# Designing a minibinder against a bacterial DUF4365 domain-containing protein

Target sequence: MVQEIFDAIKQYAVAYARLERLQRSRTQEIPIGDQKTGVIAEFFARIYAEHRFPEATLEFGSATQHAYDIKVILATQPEIKVQVKAVSAYSLTSRVSPIHPGWHQLWLMRLDKHLLPHAFWIVEAQKVAWSNTLLKNRTMPTLGNPQSGSAELRSGANETAPFLKVIYERKNQIHR

Starting binder sequence: GKTEEEIVDLLNDVIEDAKSINDLREGLKKILKIVPIEDAKRVVKKQIKEGEDDGGIMQTEVMKILLKLLNEMD

Predicted structure:
């Protein structure tokens, strides 16, 4: 079911690593840059959303929707809008794309050199004063340094362990 | 002076705007007008350490280039 996507991410990571080495050594011919991190992160986020909200209907944002990447629709509760931000081992900086207002949860993800999740945090809009503003130029924290990253993103709850458990359990079910 | 977070933000502006090594050098010159070179070096070294510890391959390599350029300007 999701096996083809996991396989494609694995194959892409190999090609990406080769291109990244060329970008570093031949920058005059091909610029440094990263273009697919966001959509790969959204794939993992959708897996986690299905686990975290098993009774919900999930609506996925269009390319032009800025407020959410996932909308969680619950029968007896207000909806939850999730915005996903990611960097990878191949990102030029740890900056995330602009954070547009309108989200209830901000999901922050790091992808490793294999483009698999390595780190995950959740910021809840109700817990921060800045959630209703457009926020630019913010940097993703790291697991190894709790003082890393922009103060706004550093405030996220470290959800790495439960997130990785869900992702790797789904991956292992495919590859029994 | 500038906080570590502010210096990182200035460095990231330089990195994201640059299309060449020369662009990096010129961006660093502008940063050094408002940030002491020893503070810039300290922050860059810390960013290299964090990248190595957390598997930030591209960021680490770019920060190493910045450190080399800073050492040349010193």
């Amino acid at each position: 079911m999701v096996q083809e996507i996991f396989d494609a991410i694995k194959q892409y990571a190999v090609a990406y690593a080769r291109l990244e080495r060329l970008q570093r050594s031949r920058t005059q011919e091909i610029p440094i840059g990263d273009q697919k991190t966001g959509v790969i992160a959204e794939f993992f986020a959708r897996i986690y959303a299905e686990h975290r909200f098993p009774e919900a209907t999930l609506e996925f944002g269009s390319a032009t929707q800025h407020a959410y990447d996932i909308k969680v629709i619950l029968a007896t509760q207000p909806e939850i809008k999730v915005q996903v931000k990611a960097v990878s081992a191949y990102s030029l900086t740890s900056r995330v794309s602009p954070i547009h207002p309108g989200w209830h949860q901000l999901w922050l993800m790091r992808l490793d050199k294999h483009l698999l999740p390595h780190a995950f945090w959740i910021v809840e809009a109700q817990k921060v004063a800045w959630s209703n503003t457009l926020l630019k130029n913010r940097t993703m924290p790291t697991l190894g340094n709790p003082q890393s990253g922009s103060a706004e993103l550093r405030s996220g709850a470290n959800e790495t362990a439960p997130f990785l458990k869900v992702i790797y359990e789904r991956k292992n079910q495919i590859h029994r | 002076g500038k906080t570590e977070e502010e210096i990182v933000d200035l460095l990231n502006d330089v990195i994201e705007d640059a299309k060449s090594i020369n662009d990096l050098r010129e961006g660093l010159k502008k940063i050094l007008k408002i940030v002491p070179i020893e503070d810039a070096k300290r922050v860059v070294k810390k960013q290299i350490k964090e990248g190595e510890d957390d598997g930030g391959i591209m960021q680490t390599e770019v920060m190493k280039i910045l450190l080399k350029l800073l050492n040349e300007m010193d």

The site is mostly loops. Binder helix 1 lies against target Leu92, Thr93 and Arg95, helix 3 reaches target Arg110, Thr142 and Asn145, and helix 4 meets target Ala89 to Ser94. All structures and binding effects here are computed, not measured.

Each design is built on, and compared with, the best so far, called the incumbent. Substitutions always refer to the binder.

## Helix 1 and the start of helix 4

Binder Ile15 rests on target Leu92 and Thr93, while binder Met58 lies among target Glu20, Arg24, Ile32 and Tyr90 to Leu92. What do I15L and M58F do?

Prediction: Affinity is lower. Phe58 keeps methionine's contacts, but Leu15 loses target Leu92, which binder Val62 now touches. Leucine's different branching may fit less well, though either substitution could be responsible.

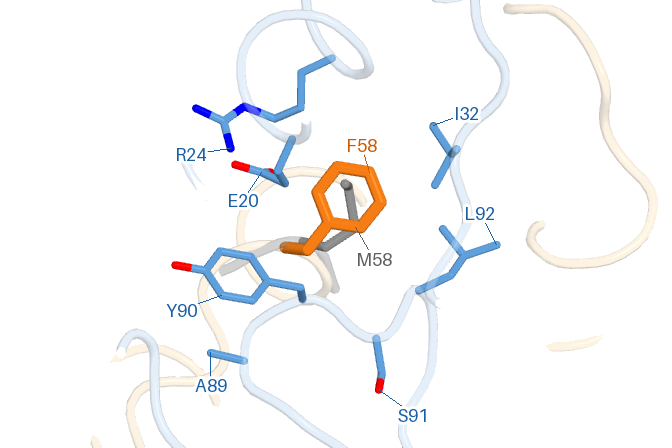
M58F beside target Glu20, Arg24, Ile32 and Ala89 to Leu92, with the old side chain gray, the new one orange and target residues blue. Dashes in these pictures mark polar contacts in a single prediction; some don't hold up in repeat predictions, and the text doesn't count them.

Binder Asp13 and Glu16 both form salt bridges with target Arg95, and Glu16 hydrogen-bonds to target Thr93. What follows from D13E with E16T?

Prediction: Affinity is far lower, and the binder has no reliably modelled placement. Threonine lacks glutamate's charge and reach, which may matter, but no new contacts can be trusted.

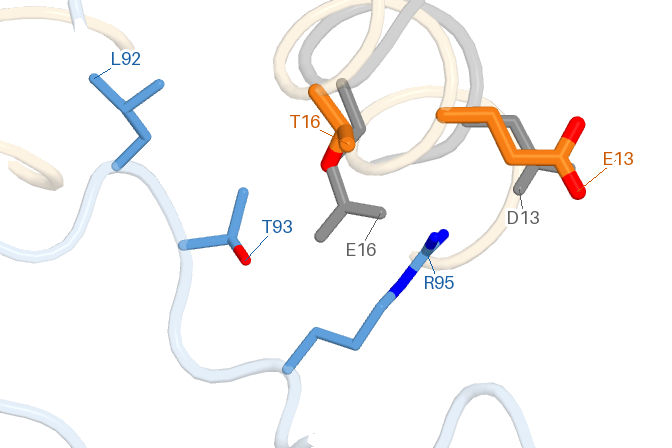
E16T and D13E beside target Leu92, Thr93 and Arg95.

Binder Asn12 sits against target Thr93 and Arg95, and binder Gly56, in a loop, only grazes target Ala89. How do N12V and G56M fare?

Prediction: Affinity is essentially unchanged, so the incumbent stays. Val12 keeps both neighbours and Met56 reaches target Arg110 and Thr142, while binder Asp9 trades its salt bridge with target Arg95 for one with Arg138. Gains and losses may cancel.

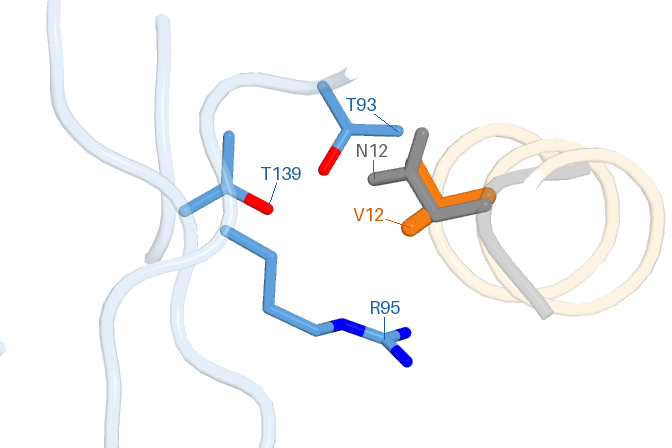
N12V beside target Thr93, Arg95 and Thr139.

Binder Gly56 makes little contact, whereas binder Met58 has target Glu20 among its many neighbours. What if G56M is paired with M58R?

Prediction: Affinity is far higher, and both substitutions enter the incumbent. Arg58 forms a salt bridge with target Glu20, keeps most of methionine's packing and retains the backbone hydrogen bond to target Ala89. Met56 touches target Thr142. Since G56M brought no net gain alongside N12V, arginine's long, charged side chain is the likelier cause, though it is not tested alone.

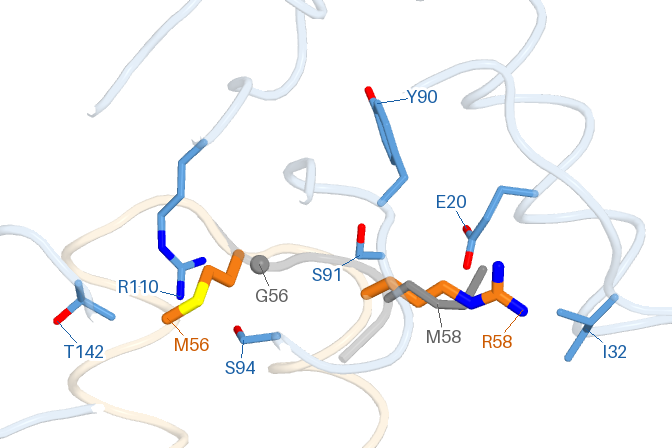
M58R and G56M among target Glu20, Ile32, Tyr90, Ser91, Ser94, Arg110 and Thr142.

## Helix 3, its adjoining loop and the flanking helices

Binder Glu50 hydrogen-bonds to target Asn145, and binder Gln59 to target Ser94. What is the effect of E50K with Q59E?

Prediction: Affinity falls far below the incumbent's. Glu59 keeps the Ser94 bonds, but Lys50 loses Asn145 and puts positive charge near target Arg110. Repulsion there is a plausible cause.

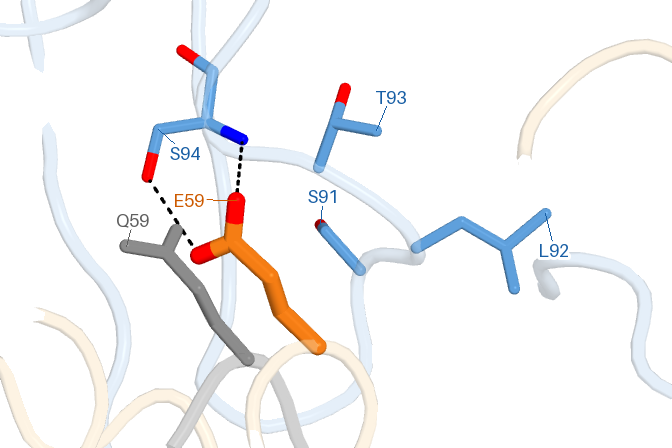
Q59E beside target Ser91, Leu92, Thr93 and Ser94.

Binder Ile15 contacts target Leu92 and Thr93, and binder Met56 contacts target Thr142. How do the aromatic substitutions I15Y and M56F compare?

Prediction: This design has much lower affinity. Tyr15 adds a hydrogen bond to the target's Leu92 backbone and Phe56 adds contact with target Arg110, while binder Asp54 slips off Thr142. These contacts do not readily explain so large a drop.

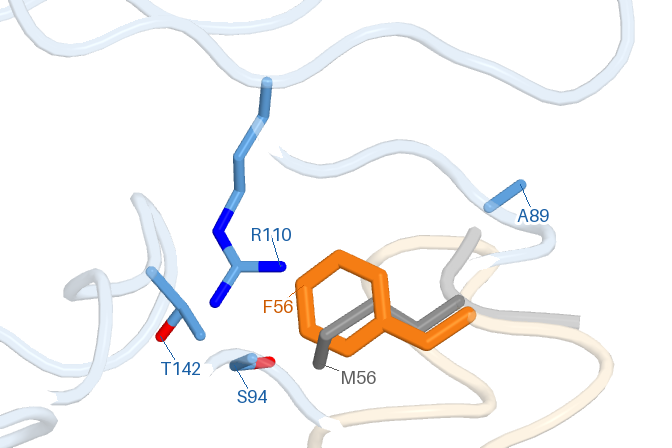
M56F beside target Ala89, Ser94, Arg110 and Thr142.

Binder Asp9 holds target Arg95 through a salt bridge and a backbone hydrogen bond, and binder Asn12 touches the same arginine. What comes of D9E and N12T?

Prediction: Affinity is lower. Thr12 preserves asparagine's contacts, but Glu9 leaves Arg95 for target Arg138. The shorter acid may be better placed to hold Arg95.

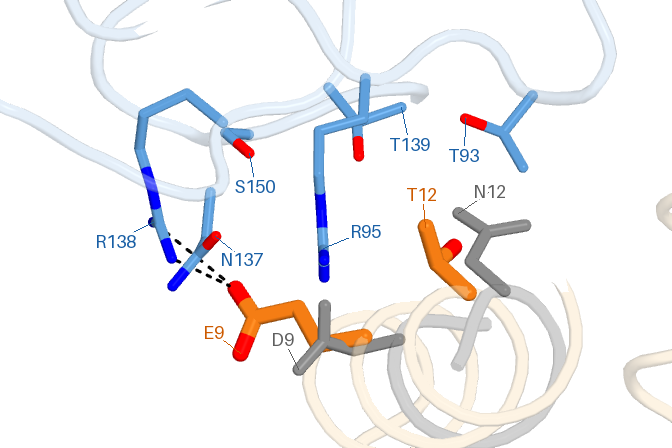
D9E and N12T near target Thr93, Arg95, Asn137 to Thr139 and Ser150.

Binder Asp13 pairs with target Arg95, and binder Gly55 brushes target Ala89. Where do D13E and G55W lead?

Prediction: They lead to far lower affinity. Trp55 finds target Asp112 and His118, but Glu13 scarcely reaches Arg95, and binder Asp9 and Asn12 lose it too. The new packing apparently cannot repay that loss, and replacing glycine may also strain the loop.

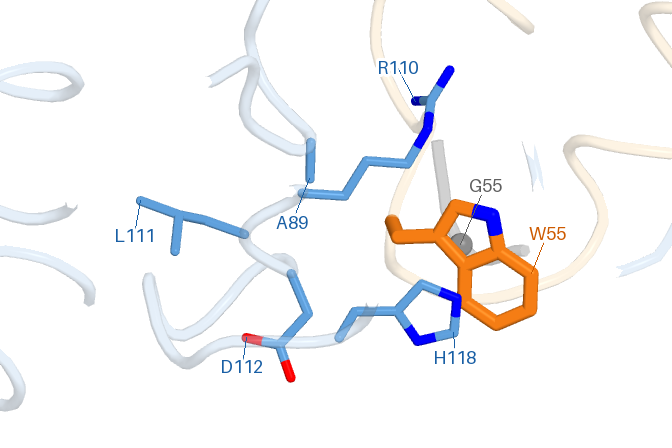
G55W near target Ala89, Arg110 to Asp112 and His118.

Binder Asp54 touches target Thr142 and hydrogen-bonds to the target's Leu143 backbone. Binder Gln59 hydrogen-bonds to target Ser94. What happens with D54E and Q59A?

Prediction: Affinity is higher, and both substitutions are carried forward. Glu54 lies against target Arg110, His118, Thr142 and Leu143, hydrogen-bonding to His118 and to the backbone at Leu143 and Gly144. Ala59 gives up Ser94 but forms a backbone hydrogen bond with target Ser91. Glutamate's extra reach and alanine's small size may both help.

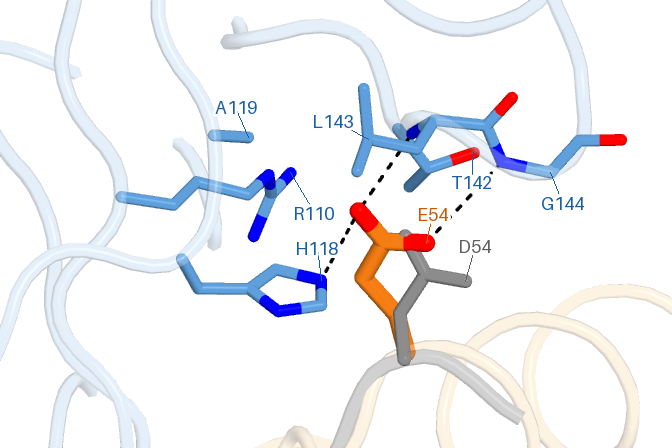
D54E among target Arg110, His118, Ala119 and Thr142 to Gly144.

## Around target Thr93, Arg95 and Arg110

Binder Asn12 lies against target Thr93 and Arg95, and binder Ala59 pairs its backbone with target Ser91. What results from N12F with A59M?

Prediction: Affinity is much lower. Phe12 adds contacts with target Ser94 and Thr139, but Met59 loses the Ser91 bond, and binder Glu54 packs less extensively. The added bulk may displace the binder.

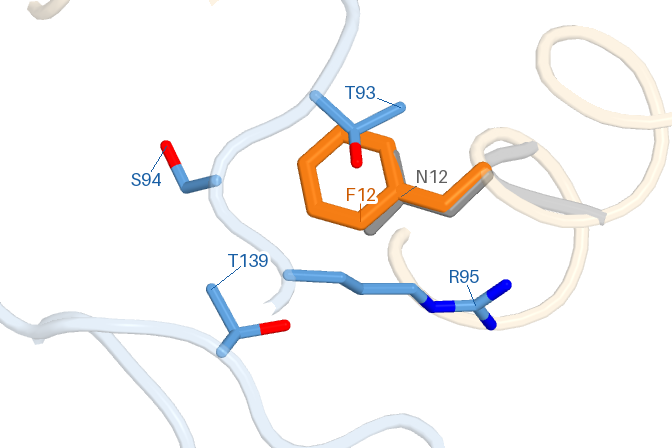
N12F beside target Thr93 to Arg95 and Thr139, with the old binder overlaid on the new pose.

Binder Glu16 engages target Thr93 and Arg95, and binder Glu50 engages target Asn145. How does the design respond to E16A and E50R?

Prediction: Affinity ends up far lower. Neither new residue keeps a stable contact, and binder Glu5 loses target Ser150 and Ala151. Removing two acids from beside an arginine-rich surface probably costs both attraction and hydrogen bonds.

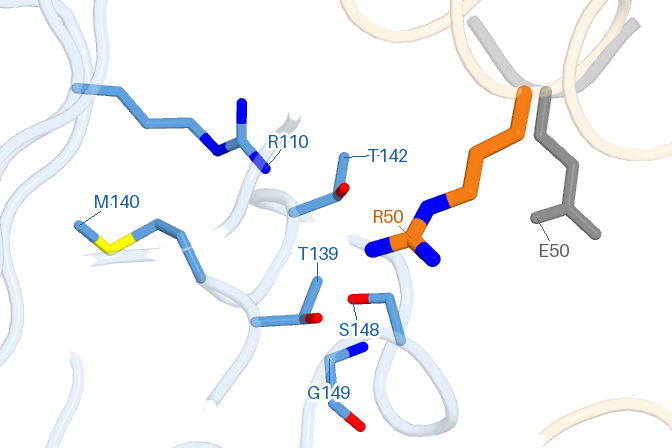
E50R near target Arg110, Thr139, Met140, Thr142, Ser148 and Gly149, with the old binder overlaid on the new pose.

Binder Lys46 just reaches target Asn145, and binder Met56 now only skims target Ala89, Ser94, Arg110 and Thr142. What about K46N with M56D?

Prediction: Affinity is lower than the incumbent's. Asn46 has no lasting contact, while Asp56 gains a salt bridge with Arg110. The contacts leave the decline unexplained.

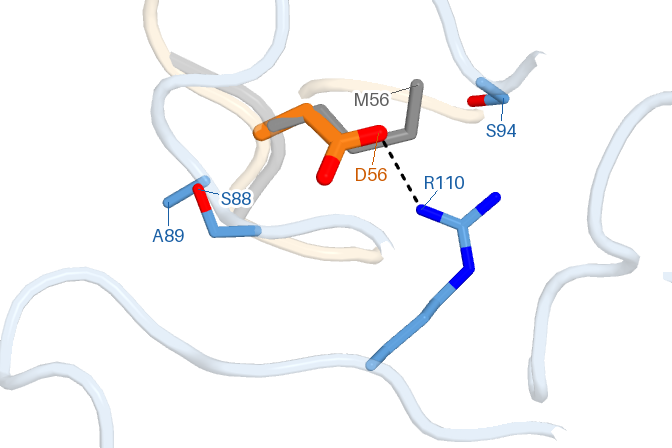
M56D near target Ser88, Ala89, Ser94 and Arg110, with the old binder overlaid on the new pose.

Binder Asp13 pairs with target Arg95, and binder Glu54 hydrogen-bonds to target His118, Leu143 and Gly144. What do D13E and E54V bring?

Prediction: Far lower affinity results. Val54 still touches target Arg110 and Thr142, but its side chain cannot hydrogen-bond. Glu13 keeps its salt bridge, yet binder Asp9 and Asn12 again lose Arg95. Both substitutions may contribute.

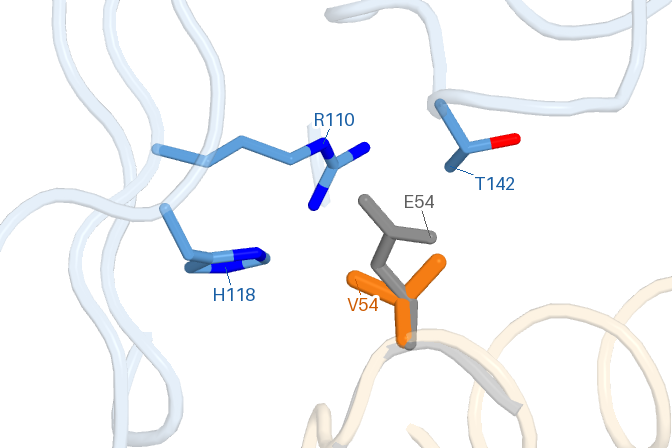
E54V beside target Arg110, His118 and Thr142, with the old binder overlaid on the new pose.

Binder Glu50 hydrogen-bonds to target Asn145, and binder Arg58 lies along target Tyr90 to Leu92. How do E50D and R58G perform?

Prediction: Affinity is lower. Asp50 keeps Asn145, whereas Gly58 retains only the backbone bond to target Ala89. Lost packing is the likelier explanation, and glycine may also loosen the helix.

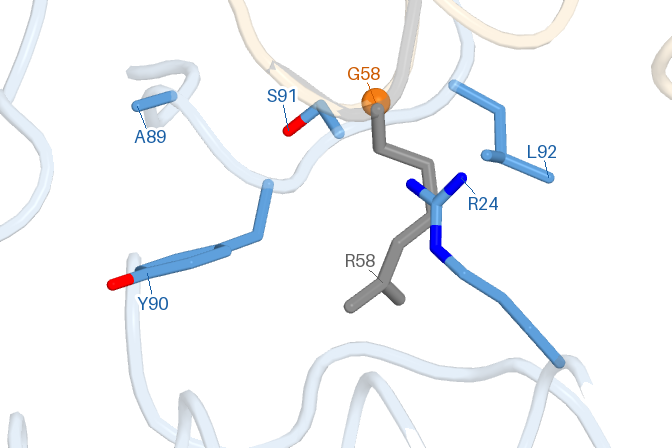
R58G near target Arg24 and Ala89 to Leu92, with the old binder overlaid on the new pose.

Binder Asn12 and Ile15 flank target Thr93, also touching target Arg95 and Leu92 respectively. What is the outcome of N12S with I15T?

Prediction: The design has lower affinity. Ser12 loses Thr93, and Thr15 keeps its neighbours but offers less nonpolar surface. These smaller side chains probably cover the target loop less well.

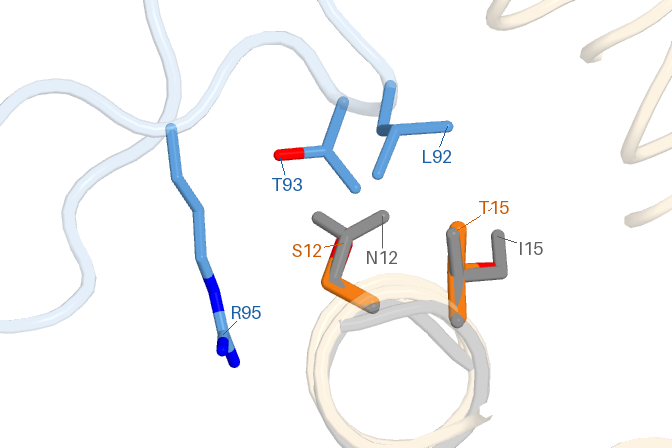
N12S and I15T beside target Leu92, Thr93 and Arg95, with the old binder overlaid on the new pose.

## The whole interface

The best design carries D54E, G56M, M58R and Q59A. Its interface is confidently modelled, and its predicted affinity is far higher than the starting binder's.

Final binder sequence: GKTEEEIVDLLNDVIEDAKSINDLREGLKKILKIVPIEDAKRVVKKQIKEGEDEGMIRATEVMKILLKLLNEMD

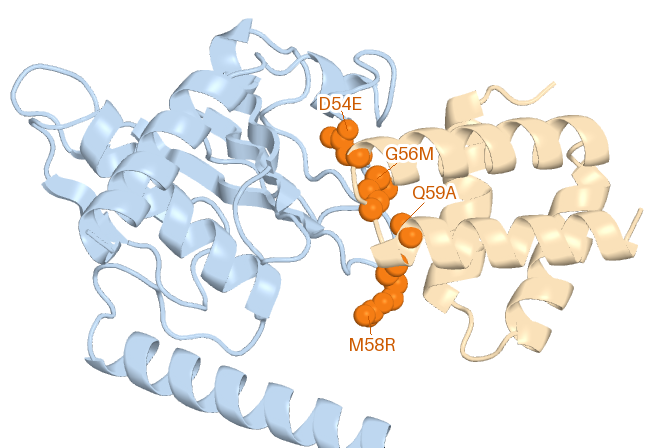
The final complex, with the target pale blue, the binder pale orange and the side chains that differ from the start as orange spheres.

Because substitutions come in pairs, preferences at single positions are inferences. On binder helix 1, the predictions favor Asp9, Asp13 and Glu16 around target Arg95, a medium-sized residue at 12, and isoleucine at 15 against target Leu92 and Thr93. Binder Glu5 adds a salt bridge with target Arg154.

On helix 3, they favor an acid at 50 for target Asn145, and glutamate at 54 to reach target His118 and the Leu143 and Gly144 backbone. On helix 4, binder Ile57, Arg58 and Ala59 bond to the target backbone at Ala89 and Ser91. Position 58 appears to need a long side chain along target Tyr90 to Leu92, with arginine preferred, although its Glu20 salt bridge is absent from the final model. Position 59 does well with alanine.

The predictions argue against positive charge at binder position 50, glutamate at 13, removing the acid at 16 or 54, and aromatic rings at 12, 15, 55 or 56, even where those rings add contacts.